# Mutating a nanobody against a DNA polymerase beta domain protein

The target is a DNA polymerase beta domain protein region from the Terrabacteria group.

Target sequence: MTTTLNRNFNVPLKKIAEFCHKWEIIEFAVFGSILRDDFSSDSDIDCLVKFSENSYWSLFDRVKMKEELALILNRKVDLVNRKSIENSENWLRKQEILKTNKVIYVKE

Starting nanobody, numbered sequentially rather than by an antibody scheme: EVQLVESGGGLVQPGGSLRLSCAASGFTFSISSMSWVRQAPGKGLEWIGRIAAPGRTNYNPSLESLVTISRDNSKNTLYLQMNSLRAEDTATYYCARVPFGEPPGDVNNPGIVWGQGTTVTVSS

Computed backbone of the complex, before any changes:
Amino acid sequence: MTTTLNRNFNVPLKKIAEFCHKWEIIEFAVFGSILRDDFSSDSDIDCLVKFSENSYWSLFDRVKMKEELALILNRKVDLVNRKSIENSENWLRKQEILKTNKVIYVKE
Amino acid sequence: EVQLVESGGGLVQPGGSLRLSCAASGFTFSISSMSWVRQAPGKGLEWIGRIAAPGRTNYNPSLESLVTISRDNSKNTLYLQMNSLRAEDTATYYCARVPFGEPPGDVNNPGIVWGQGTTVTVSS
Repeated sequence: MTTTLNRNFNVPLKKIAEFCHKWEIIEFAVFGSILRDDFSSDSDIDCLVKFSENSYWSLFDRVKMKEELALILNRKVDLVNRKSIENSENWLRKQEILKTNKVIYVKE
Repeated sequence: EVQLVESGGGLVQPGGSLRLSCAASGFTFSISSMSWVRQAPGKGLEWIGRIAAPGRTNYNPSLESLVTISRDNSKNTLYLQMNSLRAEDTATYYCARVPFGEPPGDVNNPGIVWGQGTTVTVSS
């Protein structure tokens, strides 16, 4: 099953769900240019993830996550921890990301 | 359909070592978080530790120096290595699948899938 996030980009939902299960991600969203008309073939996909409360990932783990997700989406990705945004002192960026993101996977 | 079958238990002398195995089937092992839990005779369940799908481990602090959890995703197998065994380590040892998104140390979570158990006896 896929979903269309942009007229030129579909997301493989089953692979995203398996990825989230593996990395203990309970909510997966996208933000940024993928949701706008200026998204291009060269644009990275900005991903916003919420981890399970009991998950603790090293910097090495985060690199592996990004590499796996890039293969799934066939595109460079930026992986942003939702807690980091929620705790950010950059009020404008925080509000924009939290208000405009699109959730494509939630743990049931 | 989900099955977890432990093996490798038996009698071992104090100070000895033992490696337990857990064969998993009926679910996608390679994306699942797994735990080991034990129950000494007449006692409650004691969480030993867990291993996340990519291999990160977390242990009960009281047992951390005695145990190592590993997994082989290509064989759908979970392992528990135990060293420097003592009489108080006598217990039935269970393999468990941790429900996605739930704390692995909550042994009372109804979403846990339990194995049959394998008995380890540490005795002279």

All structures and binding outcomes here are computed predictions, and none has been measured.

## Ser32→Trp

Ser32, in the binder's CDR1 loop, only grazes the target's His21. Predicted affinity following Ser32→Trp turns out higher, and this variant becomes the incumbent, the design to beat.

The tryptophan rests against His21. Its broad aromatic ring likely covers surface that the short serine cannot reach.

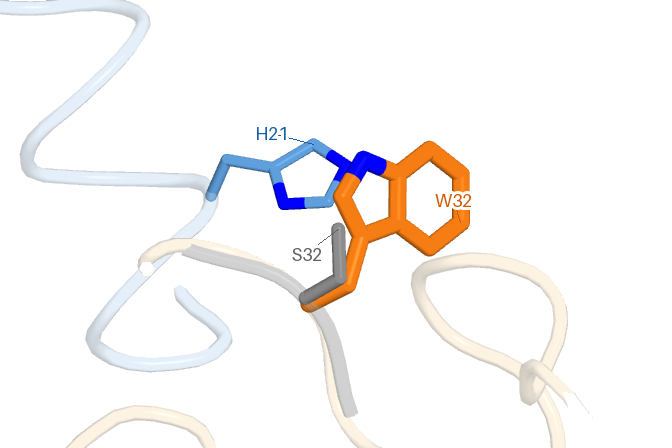
Ser32→Trp beside target His21, with the old side chain in gray, the new one in orange and the target in blue. In every panel, a dashed line is a polar contact in that particular model; the discussion ignores those that don't recur across predictions.

## Glu102→Tyr

Glu102, in CDR3, brushes the target's Asn54 and Lys107. Glu102→Tyr is expected to leave the binder holding the target more tightly, so it joins Trp32 in the incumbent.

The tyrosine itself only skims Asn54. Elsewhere, binder Ser33 gains a hydrogen bond to target Glu24, and binder Phe100 reaches target Ser52. The benefit may be indirect, arising from how the loops settle.

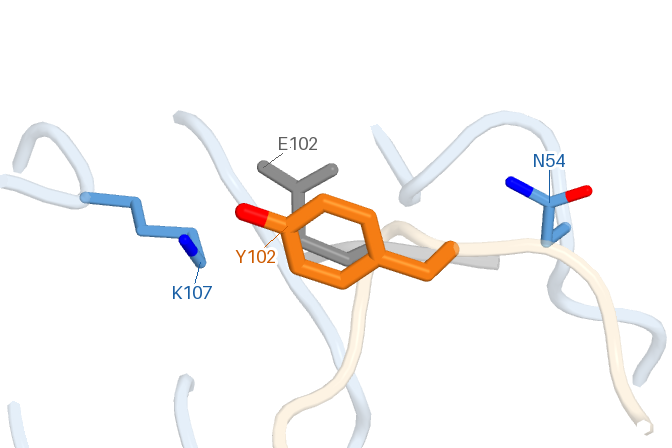
Glu102→Tyr with target Asn54 and Lys107.

## Arg56→Phe

Arg56, in CDR2, lies against the target's Tyr56 and Trp57, hydrogen-bonds to that tyrosine's backbone and forms a salt bridge with Asp61. What Arg56→Phe does, in the model, is reduce binding. The incumbent keeps arginine.

Phenylalanine still meets both aromatic residues but can make neither polar interaction, which probably contributes to the loss. New hydrogen bonds from binder Arg50 and Tyr102 to target Asn54 apparently do not compensate, and binder Ser33 loses its bond to target Glu24.

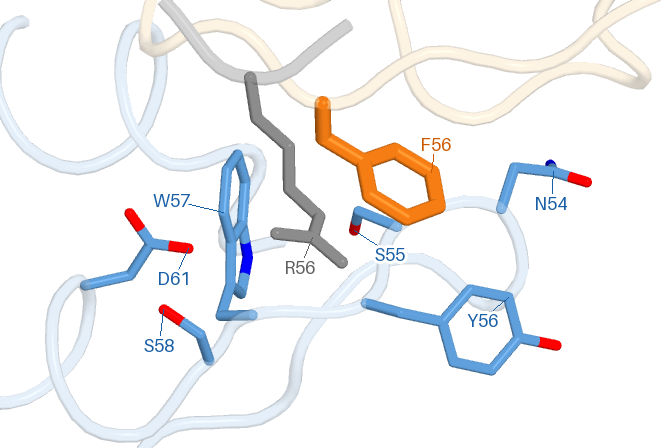
Arg56→Phe with target Tyr56, Trp57, Ser58 and Asp61.

## Ala52→Tyr

Ala52, in CDR2, sits against the target's Trp57. If you make Ala52→Tyr, predicted binding stays roughly put, and the incumbent stands.

The tyrosine keeps Trp57, reaches target Glu24 and hydrogen-bonds to the backbone of target Asn54, while binder Gly101 and Pro103 also gain contacts. However, Glu24 loses its salt bridge with binder Arg50 and its bond to Ser33, and binder Phe100 leaves target Ser52. Gains and losses seem to cancel.

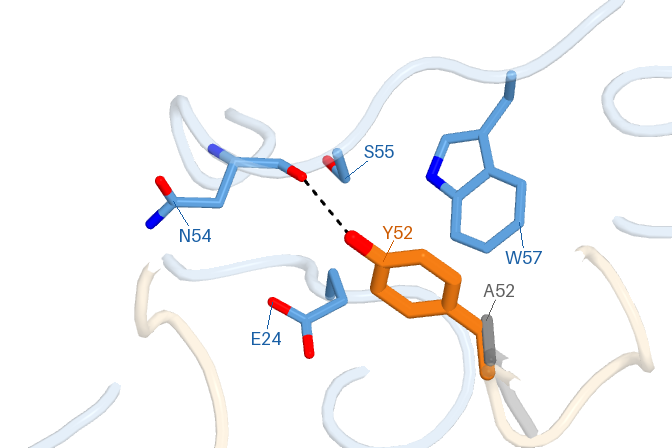
Ala52→Tyr with target Glu24, Asn54 and Trp57.

## Pro54→Phe

Pro54, in CDR2, nestles among the target's Lys22, Trp23 and Trp57. The change is Pro54→Phe, and the predicted effect is a far looser hold. Proline stays.

The variant cannot be placed reliably on the target, so there are no new contacts to read. Plausibly, the compact, rigid proline both shapes the loop and fits a space too small for phenylalanine.

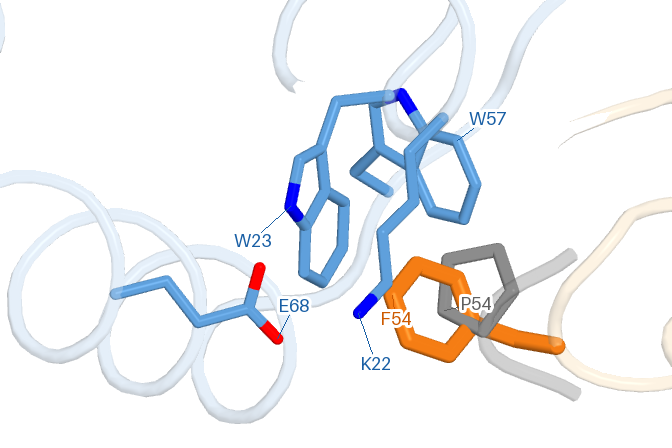
Pro54→Phe with target Lys22, Trp23 and Trp57.

## Phe100→Val

Phe100, in CDR3, touches the target's His21, Glu24, Ser52 and Lys107. Set against the incumbent, the Phe100→Val variant is predicted to bind worse and is dropped.

Valine loses Ser52 while retaining the other partners. It is hydrophobic too, but probably too short to span the patch that the ring covers.

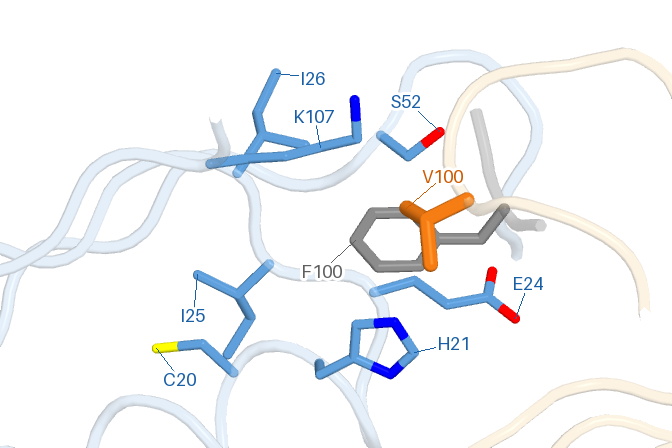
Phe100→Val with target His21, Glu24, Ser52 and Lys107.

## Ser33→Gln

Ser33, in CDR1, hydrogen-bonds to the target's Glu24. Computed affinity following Ser33→Gln turns out higher, and Gln33 enters the incumbent.

Glutamine gives up that bond and makes only glancing contact with Glu24, while the backbone of binder Tyr102 gains a hydrogen bond to target Asn54. This trade may seat CDR3 better, though the contacts alone do not explain the gain.

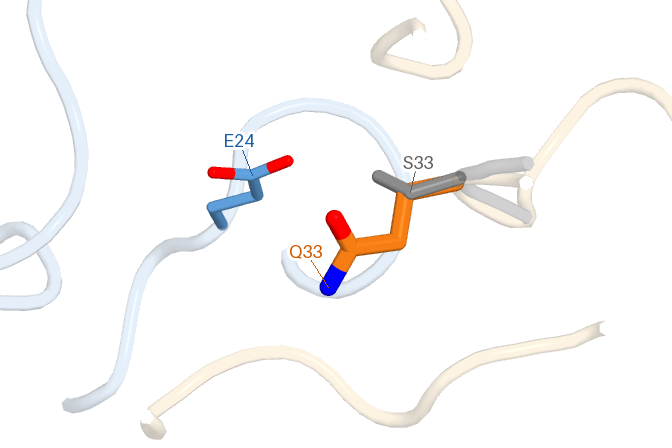
Ser33→Gln with target Glu24.

## Gly101→Asp

Gly101, in CDR3, lightly touches the target's Ser52 and Asn54. By prediction, Gly101→Asp leaves the binder holding on far less tightly, so glycine remains.

Aspartate lies against target Lys107, though without a salt bridge, and binder Phe100 picks up target Ile26. Added contacts do not account for such a loss. The loop may need a backbone shape that glycine adopts most easily.

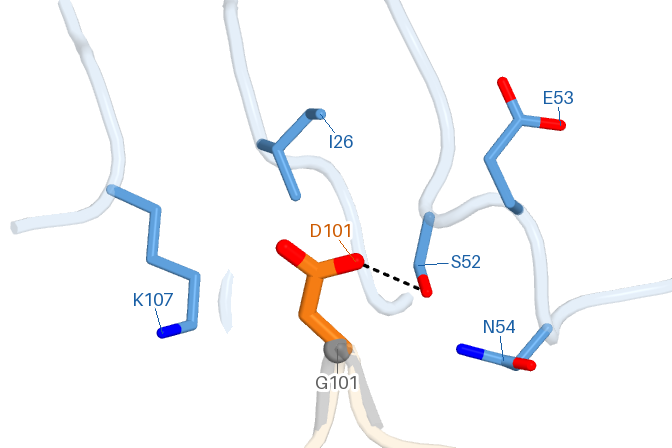
Gly101→Asp with target Ile26, Ser52, Asn54 and Lys107.

## Ala53→Trp

Ala53, in CDR2, rests on the target's Lys22. What Ala53→Trp does, basically, is cut predicted binding sharply. The incumbent is unchanged.

No trustworthy bound arrangement emerges for this variant. One reasonable guess is that a site suited to a methyl group has no room for tryptophan's double ring.

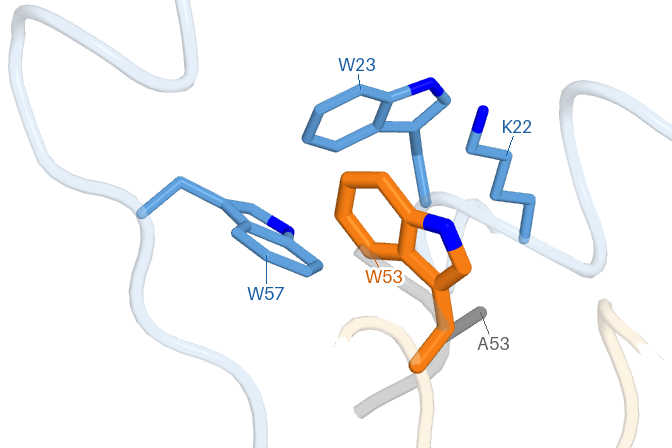
Ala53→Trp with target Lys22, Trp23 and Trp57.

## Trp32→Ala

The incumbent's Trp32 leans on the target's His21. If you make Trp32→Ala, modelled binding goes down steeply, so tryptophan is kept.

Alanine hardly reaches His21, and new contacts from binder Phe100 to target Ile26 and binder Pro104 to target Asn54 do not rescue it. Serine and alanine both trail tryptophan, suggesting that this position needs a large surface to lay against the histidine.

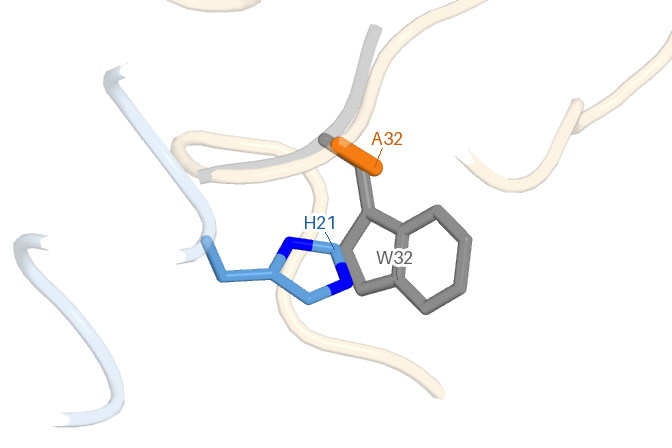
Trp32→Ala with target His21.

## Arg56→Tyr

In the current incumbent, Arg56 touches the target's Trp57, hydrogen-bonds to Ser58 and the Tyr56 backbone, and pairs with Asp61. Make the change Arg56→Tyr, and the computed hold is far looser. Arginine stays.

The new ring only skims target Tyr56 and Trp57, and binder Ala52 also loses Trp57. As with phenylalanine, a stiff aromatic side chain seems a poor substitute for a flexible, positively charged one.

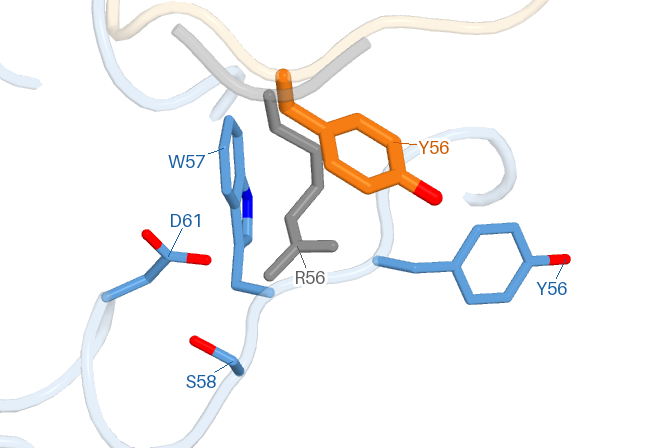
Arg56→Tyr with target Tyr56, Trp57, Ser58 and Asp61.

## Gly101→Pro

Binder Gly101 sits just within reach of the target's Ser52 and Asn54. Compared with the incumbent, the Gly101→Pro variant is judged worse in predicted binding and is set aside.

Proline meets target Ile26 and Lys107. Binder Phe100 trades target Ile25 for Ile26, and binder Tyr102 loses its backbone bond to Asn54. Both proline and aspartate appear to shift CDR3, consistent with a need for glycine's backbone freedom.

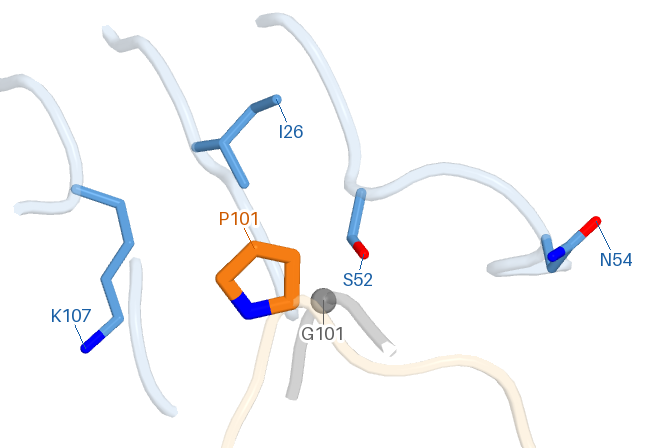
Gly101→Pro with target Ile26, Ser52, Asn54 and Lys107.

## Phe100→Leu

Binder Phe100 now spans the target's His21, Glu24, Ile25, Ser52 and Lys107. Expected affinity following Phe100→Leu turns out lower, and phenylalanine keeps its place.

Leucine loses Ile25 and Ser52, ending up with the same partners as valine. The patch seems to reward a wide, flat ring over a branched aliphatic side chain.

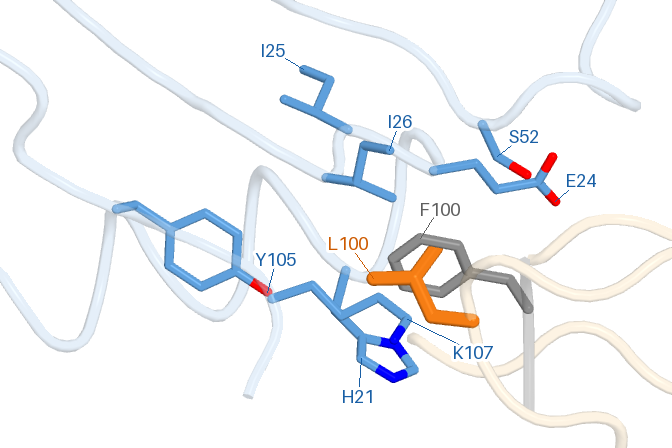
Phe100→Leu with target His21, Glu24, Ile25, Ser52 and Lys107.

## Ala53→Ser

Binder Ala53 contacts the target's Lys22. Ala53→Ser is predicted to leave the nanobody binding far less tightly, and it is not adopted.

Serine still touches Lys22, so the contacts do not explain the drop. Burying a hydroxyl without a partner could be costly. Together with the tryptophan result, this suggests a position that must be both small and nonpolar.

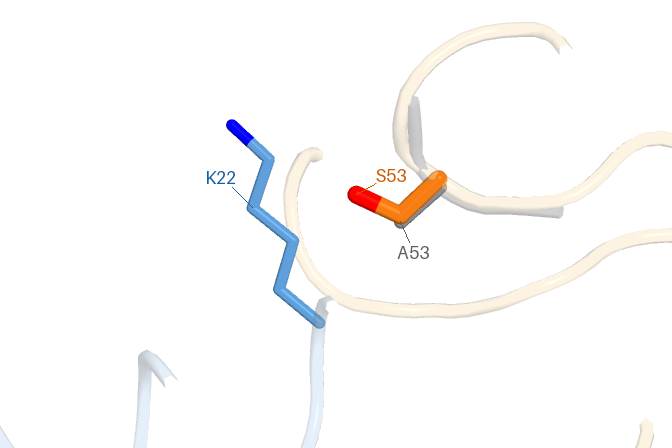
Ala53→Ser with target Lys22.

## Arg56→Lys

Binder Arg56 engages the target's Tyr56 backbone, Trp57, Ser58 and Asp61. What Arg56→Lys does is leave predicted binding about as it was, so the incumbent carries on.

Lysine keeps the backbone hydrogen bond and the Trp57 contact but loses the Ser58 bond and the Asp61 salt bridge. Those lost interactions therefore look dispensable. What sets lysine and arginine apart from both aromatics may be a long, positive side chain that can bond to the target's backbone.

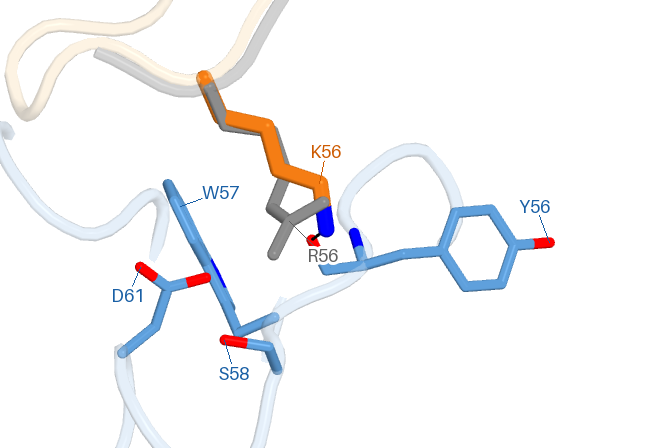
Arg56→Lys with target Tyr56, Trp57, Ser58 and Asp61.

## Pro103→Lys

Pro103, in CDR3, makes only faint contact with the target's Asn54. If you make Pro103→Lys, computed binding goes down a long way. Proline is retained.

Lysine's contact with Asn54 is also faint, and binder Phe100 gains target Ile26, neither of which explains the loss. Proline may matter mainly for bracing the loop.

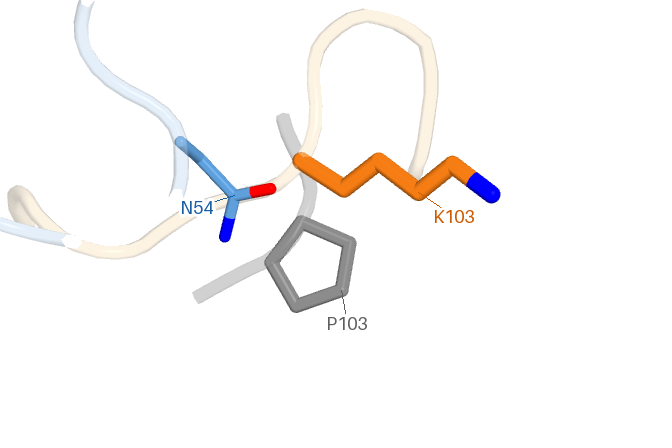
Pro103→Lys with target Asn54.

## The final design and what this target wants

The best design carries Ser32→Trp + Ser33→Gln + Glu102→Tyr. It is predicted to bind far better than the start, and its interface is modelled with confidence.

Final sequence: EVQLVESGGGLVQPGGSLRLSCAASGFTFSIWQMSWVRQAPGKGLEWIGRIAAPGRTNYNPSLESLVTISRDNSKNTLYLQMNSLRAEDTATYYCARVPFGYPPGDVNNPGIVWGQGTTVTVSS

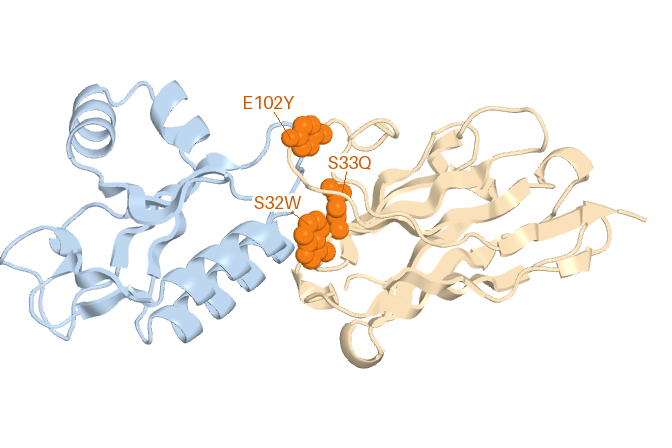
The final complex, with the target in pale blue, the binder in pale orange and the side chains that differ from the start as orange spheres.

The predictions favor broad aromatic side chains around the target's helical His21: tryptophan at binder position 32 and phenylalanine at 100, which also reaches the target's loop residues Glu24, Ile25, Ser52 and Lys107. Smaller replacements fare worse at both. Binder Ile31 lies on the same helix and Arg50 pairs with target Glu24, though neither is varied here.

Against target Lys22, Trp23 and Trp57, they favor the binder's compact, nonpolar Ala53 and Pro54, while position 52 tolerates tyrosine. Binder position 56 does best with arginine or lysine bonding to the backbone of target Tyr56. Binder Gln33, Gly101, Tyr102 and Pro103 are preferred despite little side-chain contact, perhaps because they help position the loops.

The changes the predictions advise against in the binder are bulk at 53 or 54, a hydroxyl at 53, an aromatic ring at 56, and giving up the glycine at 101 or the proline at 103.